Scientist: The target is a DUF1830 domain-containing protein from Cyanophyceae.

Target sequence: MLKVAYTESGLHIERLNQSVEEWISLRVVLALRTNRRLMVEHGRASILLPMSLPSLPSLETYLKPEEVETIAISICDDEFVEISLQGIWISSCMSEAEGMFVVALSPRTELVLLQLWQASQTCTFPIWR

Starting minibinder: GISLKSFLRSLTFLPSRGLSEEEYEELKEMKLEFLKKVKKVFGEEKLIQALLYVLGHPDKAVEVWAEAYAKVEEAEAEEAAAQ

Predicted structure:
Amino acid sequence: MLKVAYTESGLHIERLNQSVEEWISLRVVLALRTNRRLMVEHGRASILLPMSLPSLPSLETYLKPEEVETIAISICDDEFVEISLQGIWISSCMSEAEGMFVVALSPRTELVLLQLWQASQTCTFPIWR
Amino acid sequence: GISLKSFLRSLTFLPSRGLSEEEYEELKEMKLEFLKKVKKVFGEEKLIQALLYVLGHPDKAVEVWAEAYAKVEEAEAEEAAAQ
């Protein structure tokens, strides 16, 4: 599964060798043991990318037919593409800006998305102008 | 509404959490409009570099996009004054 931790400082993504159900079950047990309120809800997440990004055609090649309800790639306009993910939001009563988004895709699709994130980690800071 | 910091932090990754369908779609449109303005001012290559950098350095997202936002506002003010 992929896990996106959504915090005030930004987004952190990792791939876990667990099913979404297993991971959520552990979070529920932890919440009960610590007497914490846990919110679990279905939701979407959108990633907006420029159409010219070279990795997008590769991603379409890797998508399996059974994944179309979980991940979709659509053109927003002439310049941008949306990657839409259907997943689960898990949060506590700390803030609306914090939580975790979890999604299960085929292992290959998960690795392609993770590789997009990891490849960007070697980018230098762009200087505006 | 949504704060500028929150808007900029989630510029390329927009969760639906806490948003109605209408709010979610409206925010997507606002983010696309901003990205088009950034492209107009700095060019596509710079925009792609910024998107990749922020994707790999999520703790830098607000810093990167706030600087772009300020420069886009300056460029729009100059264009309006020159009209």

Colleague: Every structure and binding outcome here is computed rather than measured.

Scientist: Is L52V in the binder's third helix harmful or helpful?

Colleague: Neither, the prediction suggests, so leucine stays. The shorter valine still touches target C123 and trades target L53 for S120, apparently an even exchange.

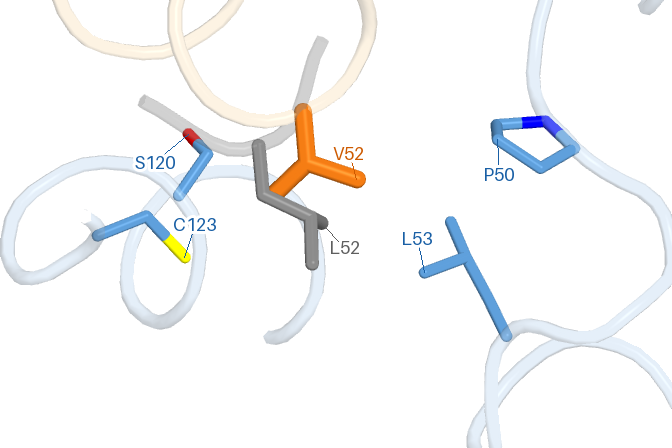
L52V near target P50, L53, S120 and C123, with the old side chain gray, the new one orange and target residues blue. In every panel, a dashed line is a polar contact in that particular model; the text follows the consensus of the predictions, so the two can differ.

Scientist: Does the K31R candidate, altered in helix 2, outperform the starting design?

Colleague: Yes, it is predicted to bind better and becomes the best design so far. Lysine simply rests against target L48. Arginine keeps that contact, hydrogen-bonds to the backbone and side chain of target S46, and forms a salt bridge with target E82. Its broad guanidinium group probably helps by reaching several partners at once.

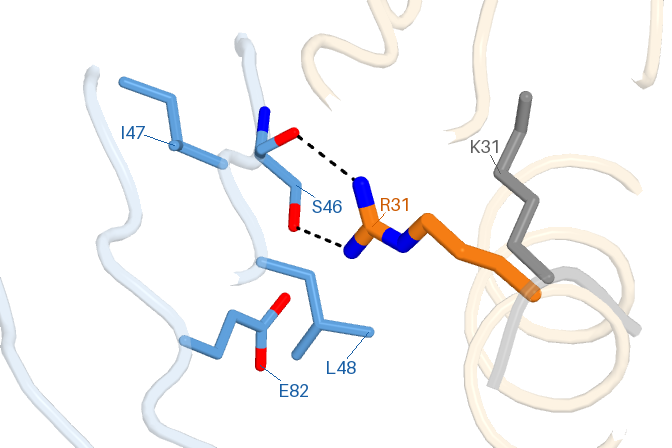
K31R with target S46, I47, L48 and E82.

Scientist: Tell me whether adding L52I gains or loses affinity.

Colleague: Neither; predicted affinity is about the same, and leucine stays. Isoleucine preserves the contacts with target L53 and C123 and adds S120. This position seems to accept various branched hydrophobic side chains.

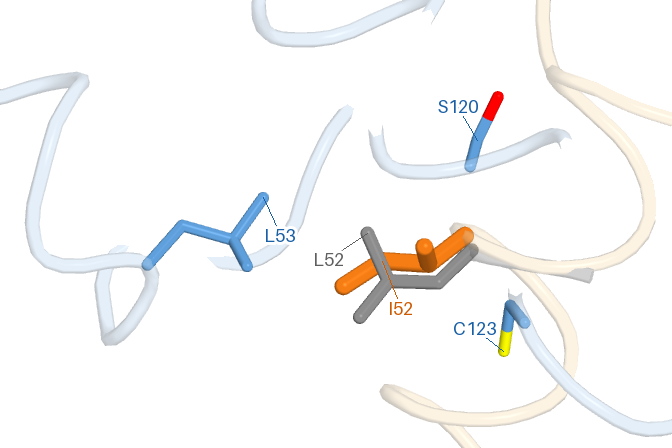
L52I with target L53, S120 and C123.

Scientist: Does S16Q, in the loop after the binder's strand, hurt or help?

Colleague: Neither, as modelled, so serine remains. Both residues make a backbone-to-backbone hydrogen bond with target R44, and glutamine replaces serine's additional bond to that residue with one of its own.

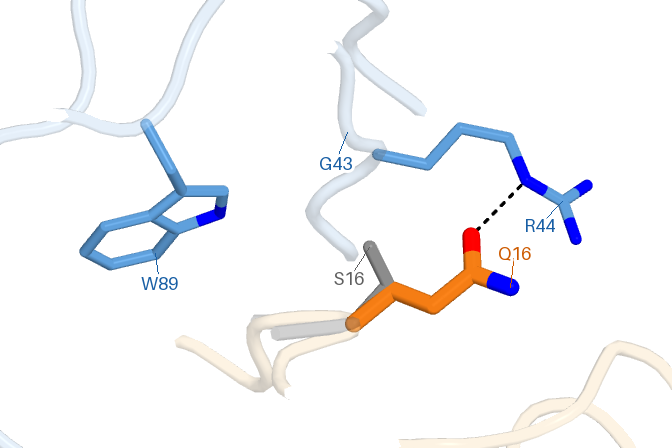
S16Q beside target G43, R44 and W89.

Scientist: Does R17W with K39M beat the best design so far?

Colleague: No, they are predicted to perform alike, and neither substitution is kept. In the loop, tryptophan still meets target W89 but gives up arginine's polar links to target E41, S91 and E96. In helix 2, methionine exchanges a salt bridge to target E79 for nonpolar contact with target P50 and F80. Gains may offset losses.

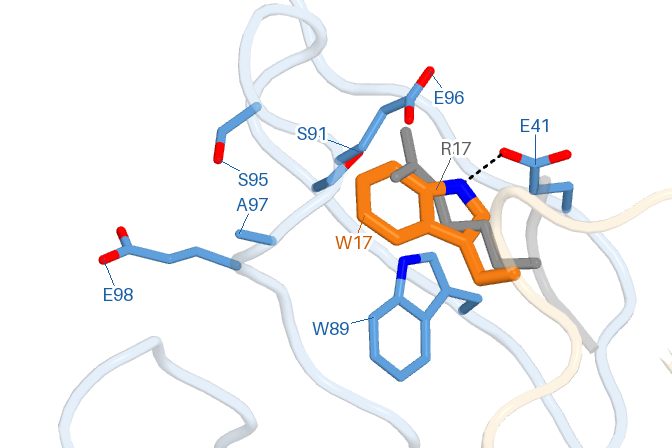
R17W among target E41, W89, S91 and E96.

Scientist: Does L35F in helix 2 gain or lose affinity?

Colleague: Neither, by prediction, so leucine stays. Both side chains lie against target L48 and F80; the larger ring finds no new partner.

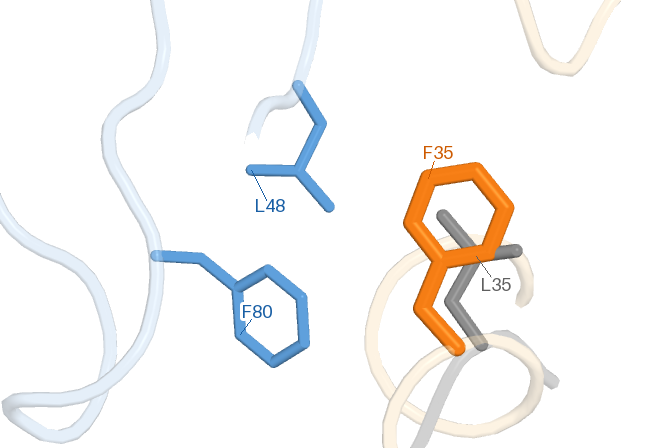
L35F with target L48 and F80.

Scientist: Is L14K together with A50R harmful or helpful?

Colleague: Very harmful to predicted binding, so both are dropped. Binder position 14 keeps its strand pairing with target S46. In helix 3, alanine nestles against target F125 and W128, whereas arginine finds no stable contact. A long, charged side chain may suit that aromatic patch poorly, though L14K could share the blame.

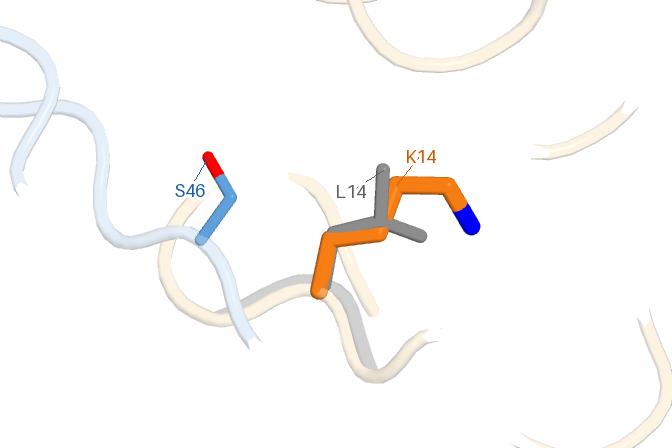
L14K opposite target S46.

Scientist: Does the candidate with S20T and A50M outperform the best design so far?

Colleague: No, their computed binding is similar, so the pair is set aside. Binder loop position 20 has no lasting target contact either way. Methionine loses target F125 but retains W128, so a larger nonpolar residue seems tolerable there.

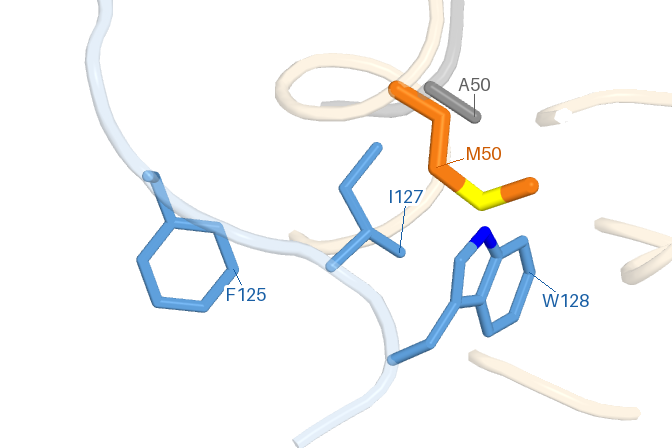
A50M near target F125, I127 and W128.

Scientist: Tell me whether S16W plus E21T gains or loses affinity.

Colleague: It loses predicted affinity and is discarded. Tryptophan keeps the backbone pairing with target R44 but lacks serine's extra hydrogen bond, while threonine removes a salt bridge from helix 2 to the same arginine. Binder Y24 also loses its hold on target R44 and S46. A looser network around R44 is a plausible cause, but the substitutions' effects cannot be separated.

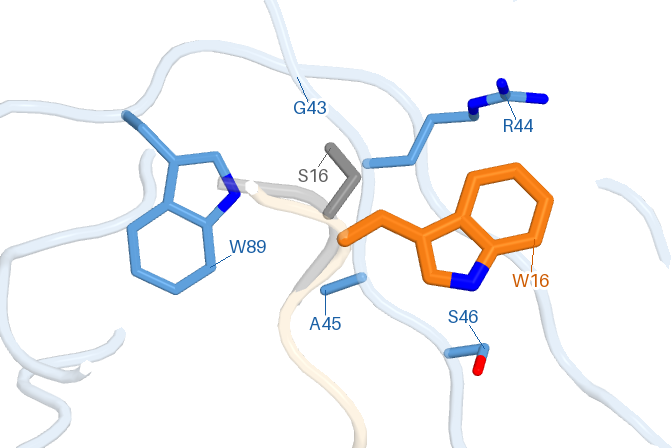
S16W with target G43, R44, A45, S46 and W89.

Scientist: Are R9Q and L47R together harmful or helpful?

Colleague: Neither, according to the prediction, and they are not kept. Position 9, in helix 1, only grazes the target with either residue. In helix 3, the new arginine maintains contact with target F80 and forms a salt bridge to target E79. However, binder E44 now lies near E79 too, and repulsion might cancel the benefit.

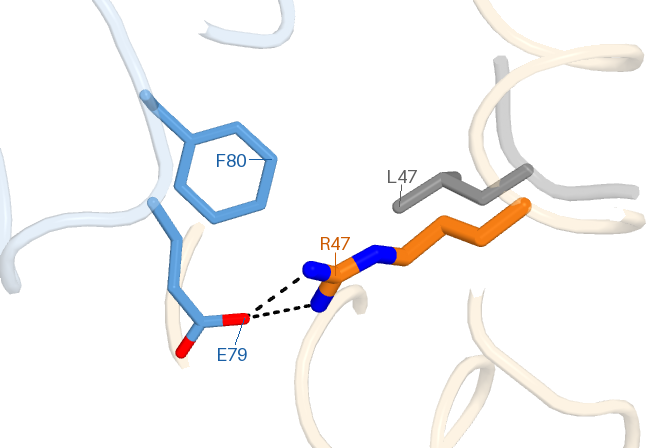
L47R beside target E79 and F80.

Scientist: Does Y24R with D59E bind better than the best design so far?

Colleague: No, it is predicted to underperform, so the pair is dropped. The helix 2 tyrosine leans on target R44 and hydrogen-bonds to the backbone of target S46. Arginine gives up both and, although it reaches target E82, puts positive charge beside R44. Position 59, in helix 4, touches target S9 either way. The contacts cast suspicion on Y24R without isolating it.

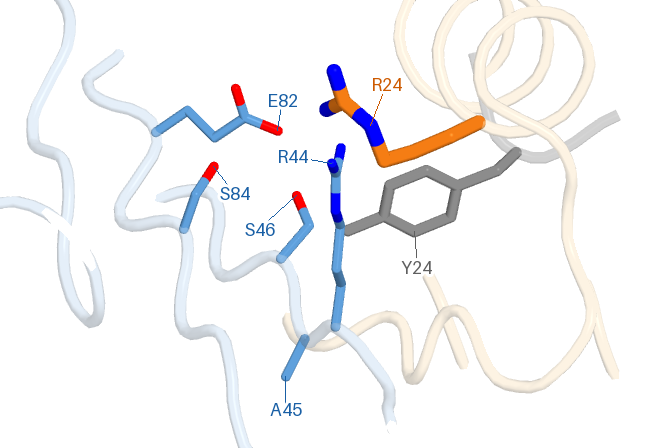
Y24R among target R44, S46 and E82.

Scientist: Does R9S gain or lose affinity?

Colleague: Neither; expected affinity holds, and arginine stays. It only brushes target Y6, E8 and A97, which may be why serine can let go at no evident cost.

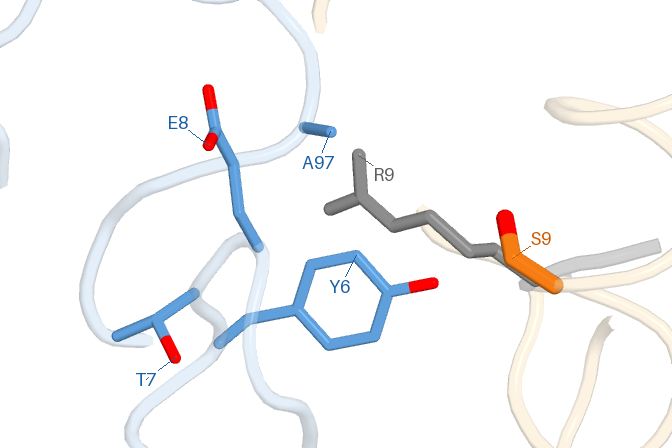
R9S near target Y6, T7, E8 and A97.

Scientist: Is G56K, at the end of helix 3, harmful or helpful?

Colleague: Neither, as computed, so glycine remains. Its backbone hydrogen-bonds to target S120. Lysine instead lies along target S120 and Q121 and bonds to the latter's backbone, perhaps an equivalent attachment.

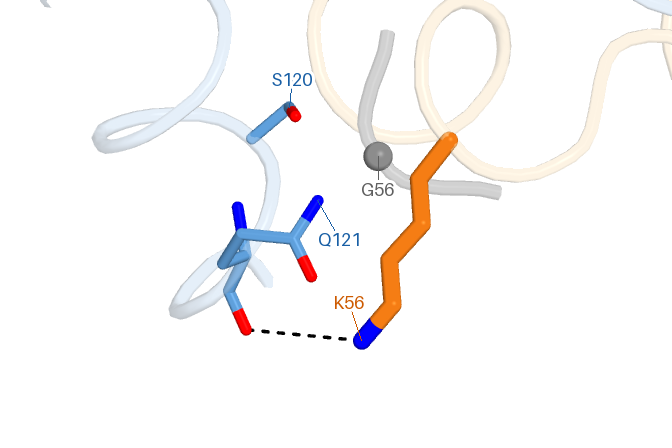
G56K with target S120 and Q121.

Scientist: Does P58M with D59E outperform the best design so far?

Colleague: Yes, it is predicted to bind better, and both substitutions carry forward alongside K31R. At the start of helix 4, methionine retains proline's contacts with target G10 and L11 and extends to target Y6. Glutamate touches target S9 as aspartate does, and neighbouring binder H57 gains a hydrogen bond to the backbone of target Q121. Fuller hydrophobic packing is a reasonable explanation, but the credit belongs to the pair.

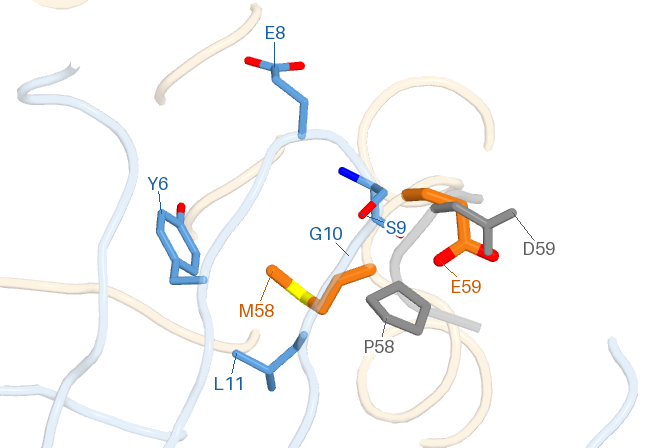
P58M and D59E with target Y6, E8, S9, G10 and L11.

Scientist: Tell me whether G56Y gains or loses affinity on that background.

Colleague: It loses affinity in the prediction, so glycine stays. Tyrosine reaches target W117 and the backbone of target L113, but the hydrogen bond to target S120 disappears, and binder H57 lets go of target Q121. Since lysine is tolerated in the earlier design, the trouble may be the rigid ring disturbing its neighbours, rather than a strict need for glycine.

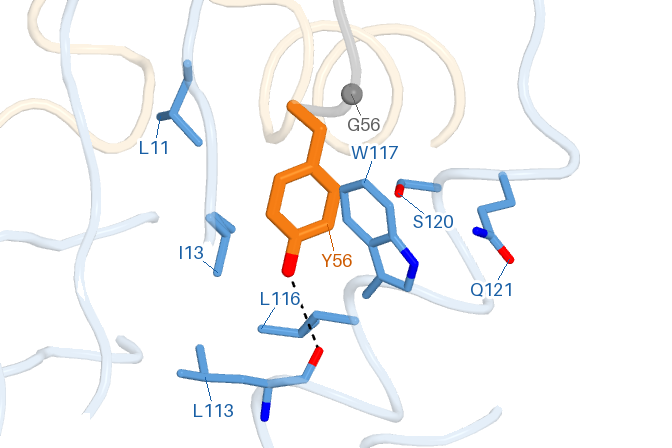
G56Y among target L113, W117, S120 and Q121.

Scientist: Is H57R, in the adjoining loop, harmful or helpful?

Colleague: Harmful, the prediction says, so histidine remains. Arginine abandons target Q121 to bond with the backbones of target S120 and C123. Meanwhile binder G56 loses its bond to S120, and binder L55 parts from target W117. The new bonds apparently fail to repay those losses.

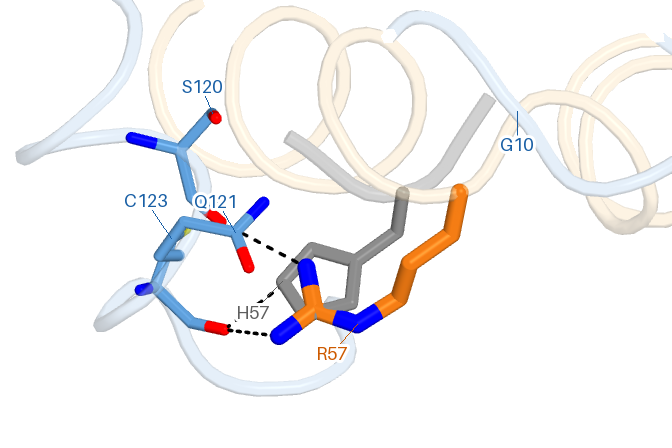
H57R near target G10, S120, Q121 and C123.

Scientist: Does A68K in helix 4 outperform the best design so far?

Colleague: No, its predicted binding is far worse, and alanine stays. Lysine still touches target W128, but the pose shifts: binder T12 loses its backbone pairing with target L48, and binder F13 leaves target V4 and meets target I13 and L85. There may be too little room beside W128 for a long, charged residue, though the local contact alone doesn't explain the drop.

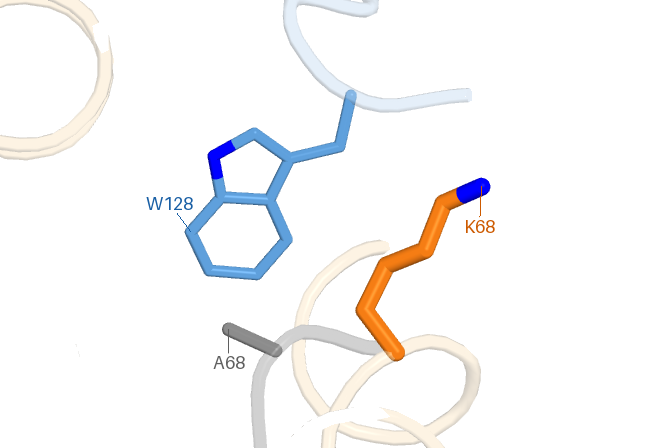
A68K beside target W128, with the old binder laid onto the new pose.

Scientist: Which design is best overall?

Colleague: The one carrying K31R, P58M and D59E. It is predicted to bind far better than the start, with a confidently modelled interface.

Its sequence: GISLKSFLRSLTFLPSRGLSEEEYEELKEMRLEFLKKVKKVFGEEKLIQALLYVLGHMEKAVEVWAEAYAKVEEAEAEEAAAQ

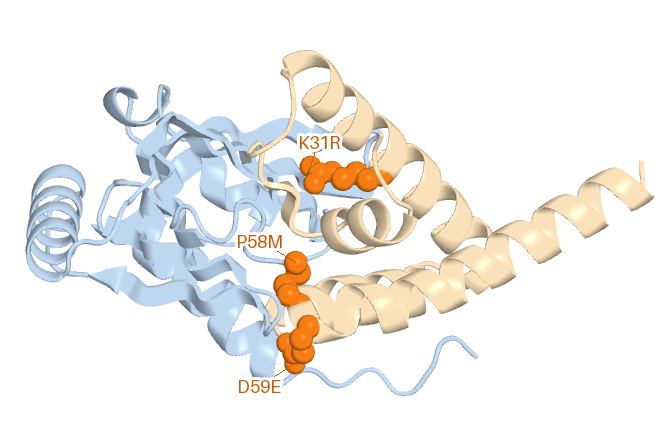
The whole final complex, with the target pale blue, the binder pale orange and side chains that differ from the start as orange spheres.

Scientist: What does this target want from a binder?

Colleague: The predictions favor backbone pairing from binder T12, L14 and S16 to target L48, S46 and R44, with aromatic binder F13 against target V4, Y6, L11 and I47. Alongside, they favor binder R31 linking target S46 and E82, and binder Y24 with acidic E21 and E25 around target R44.

Hydrophobic contacts carry much of the rest. Binder L32, L35 and L51 cover target F80, while binder M58, introduced with E59, reaches target Y6. Small, nonpolar binder A50 and A68 help enclose target W128, and binder G56 and H57 supply hydrogen bonds to target S120 and Q121.

Binder positions 9, 35 and 52 tolerate the alternatives tried. The predictions argue against tyrosine at 56, arginine at 57 and especially lysine at 68. Less certainly, because the evidence comes from paired substitutions, they also disfavor arginine at 50 and stripping away the partners of target R44.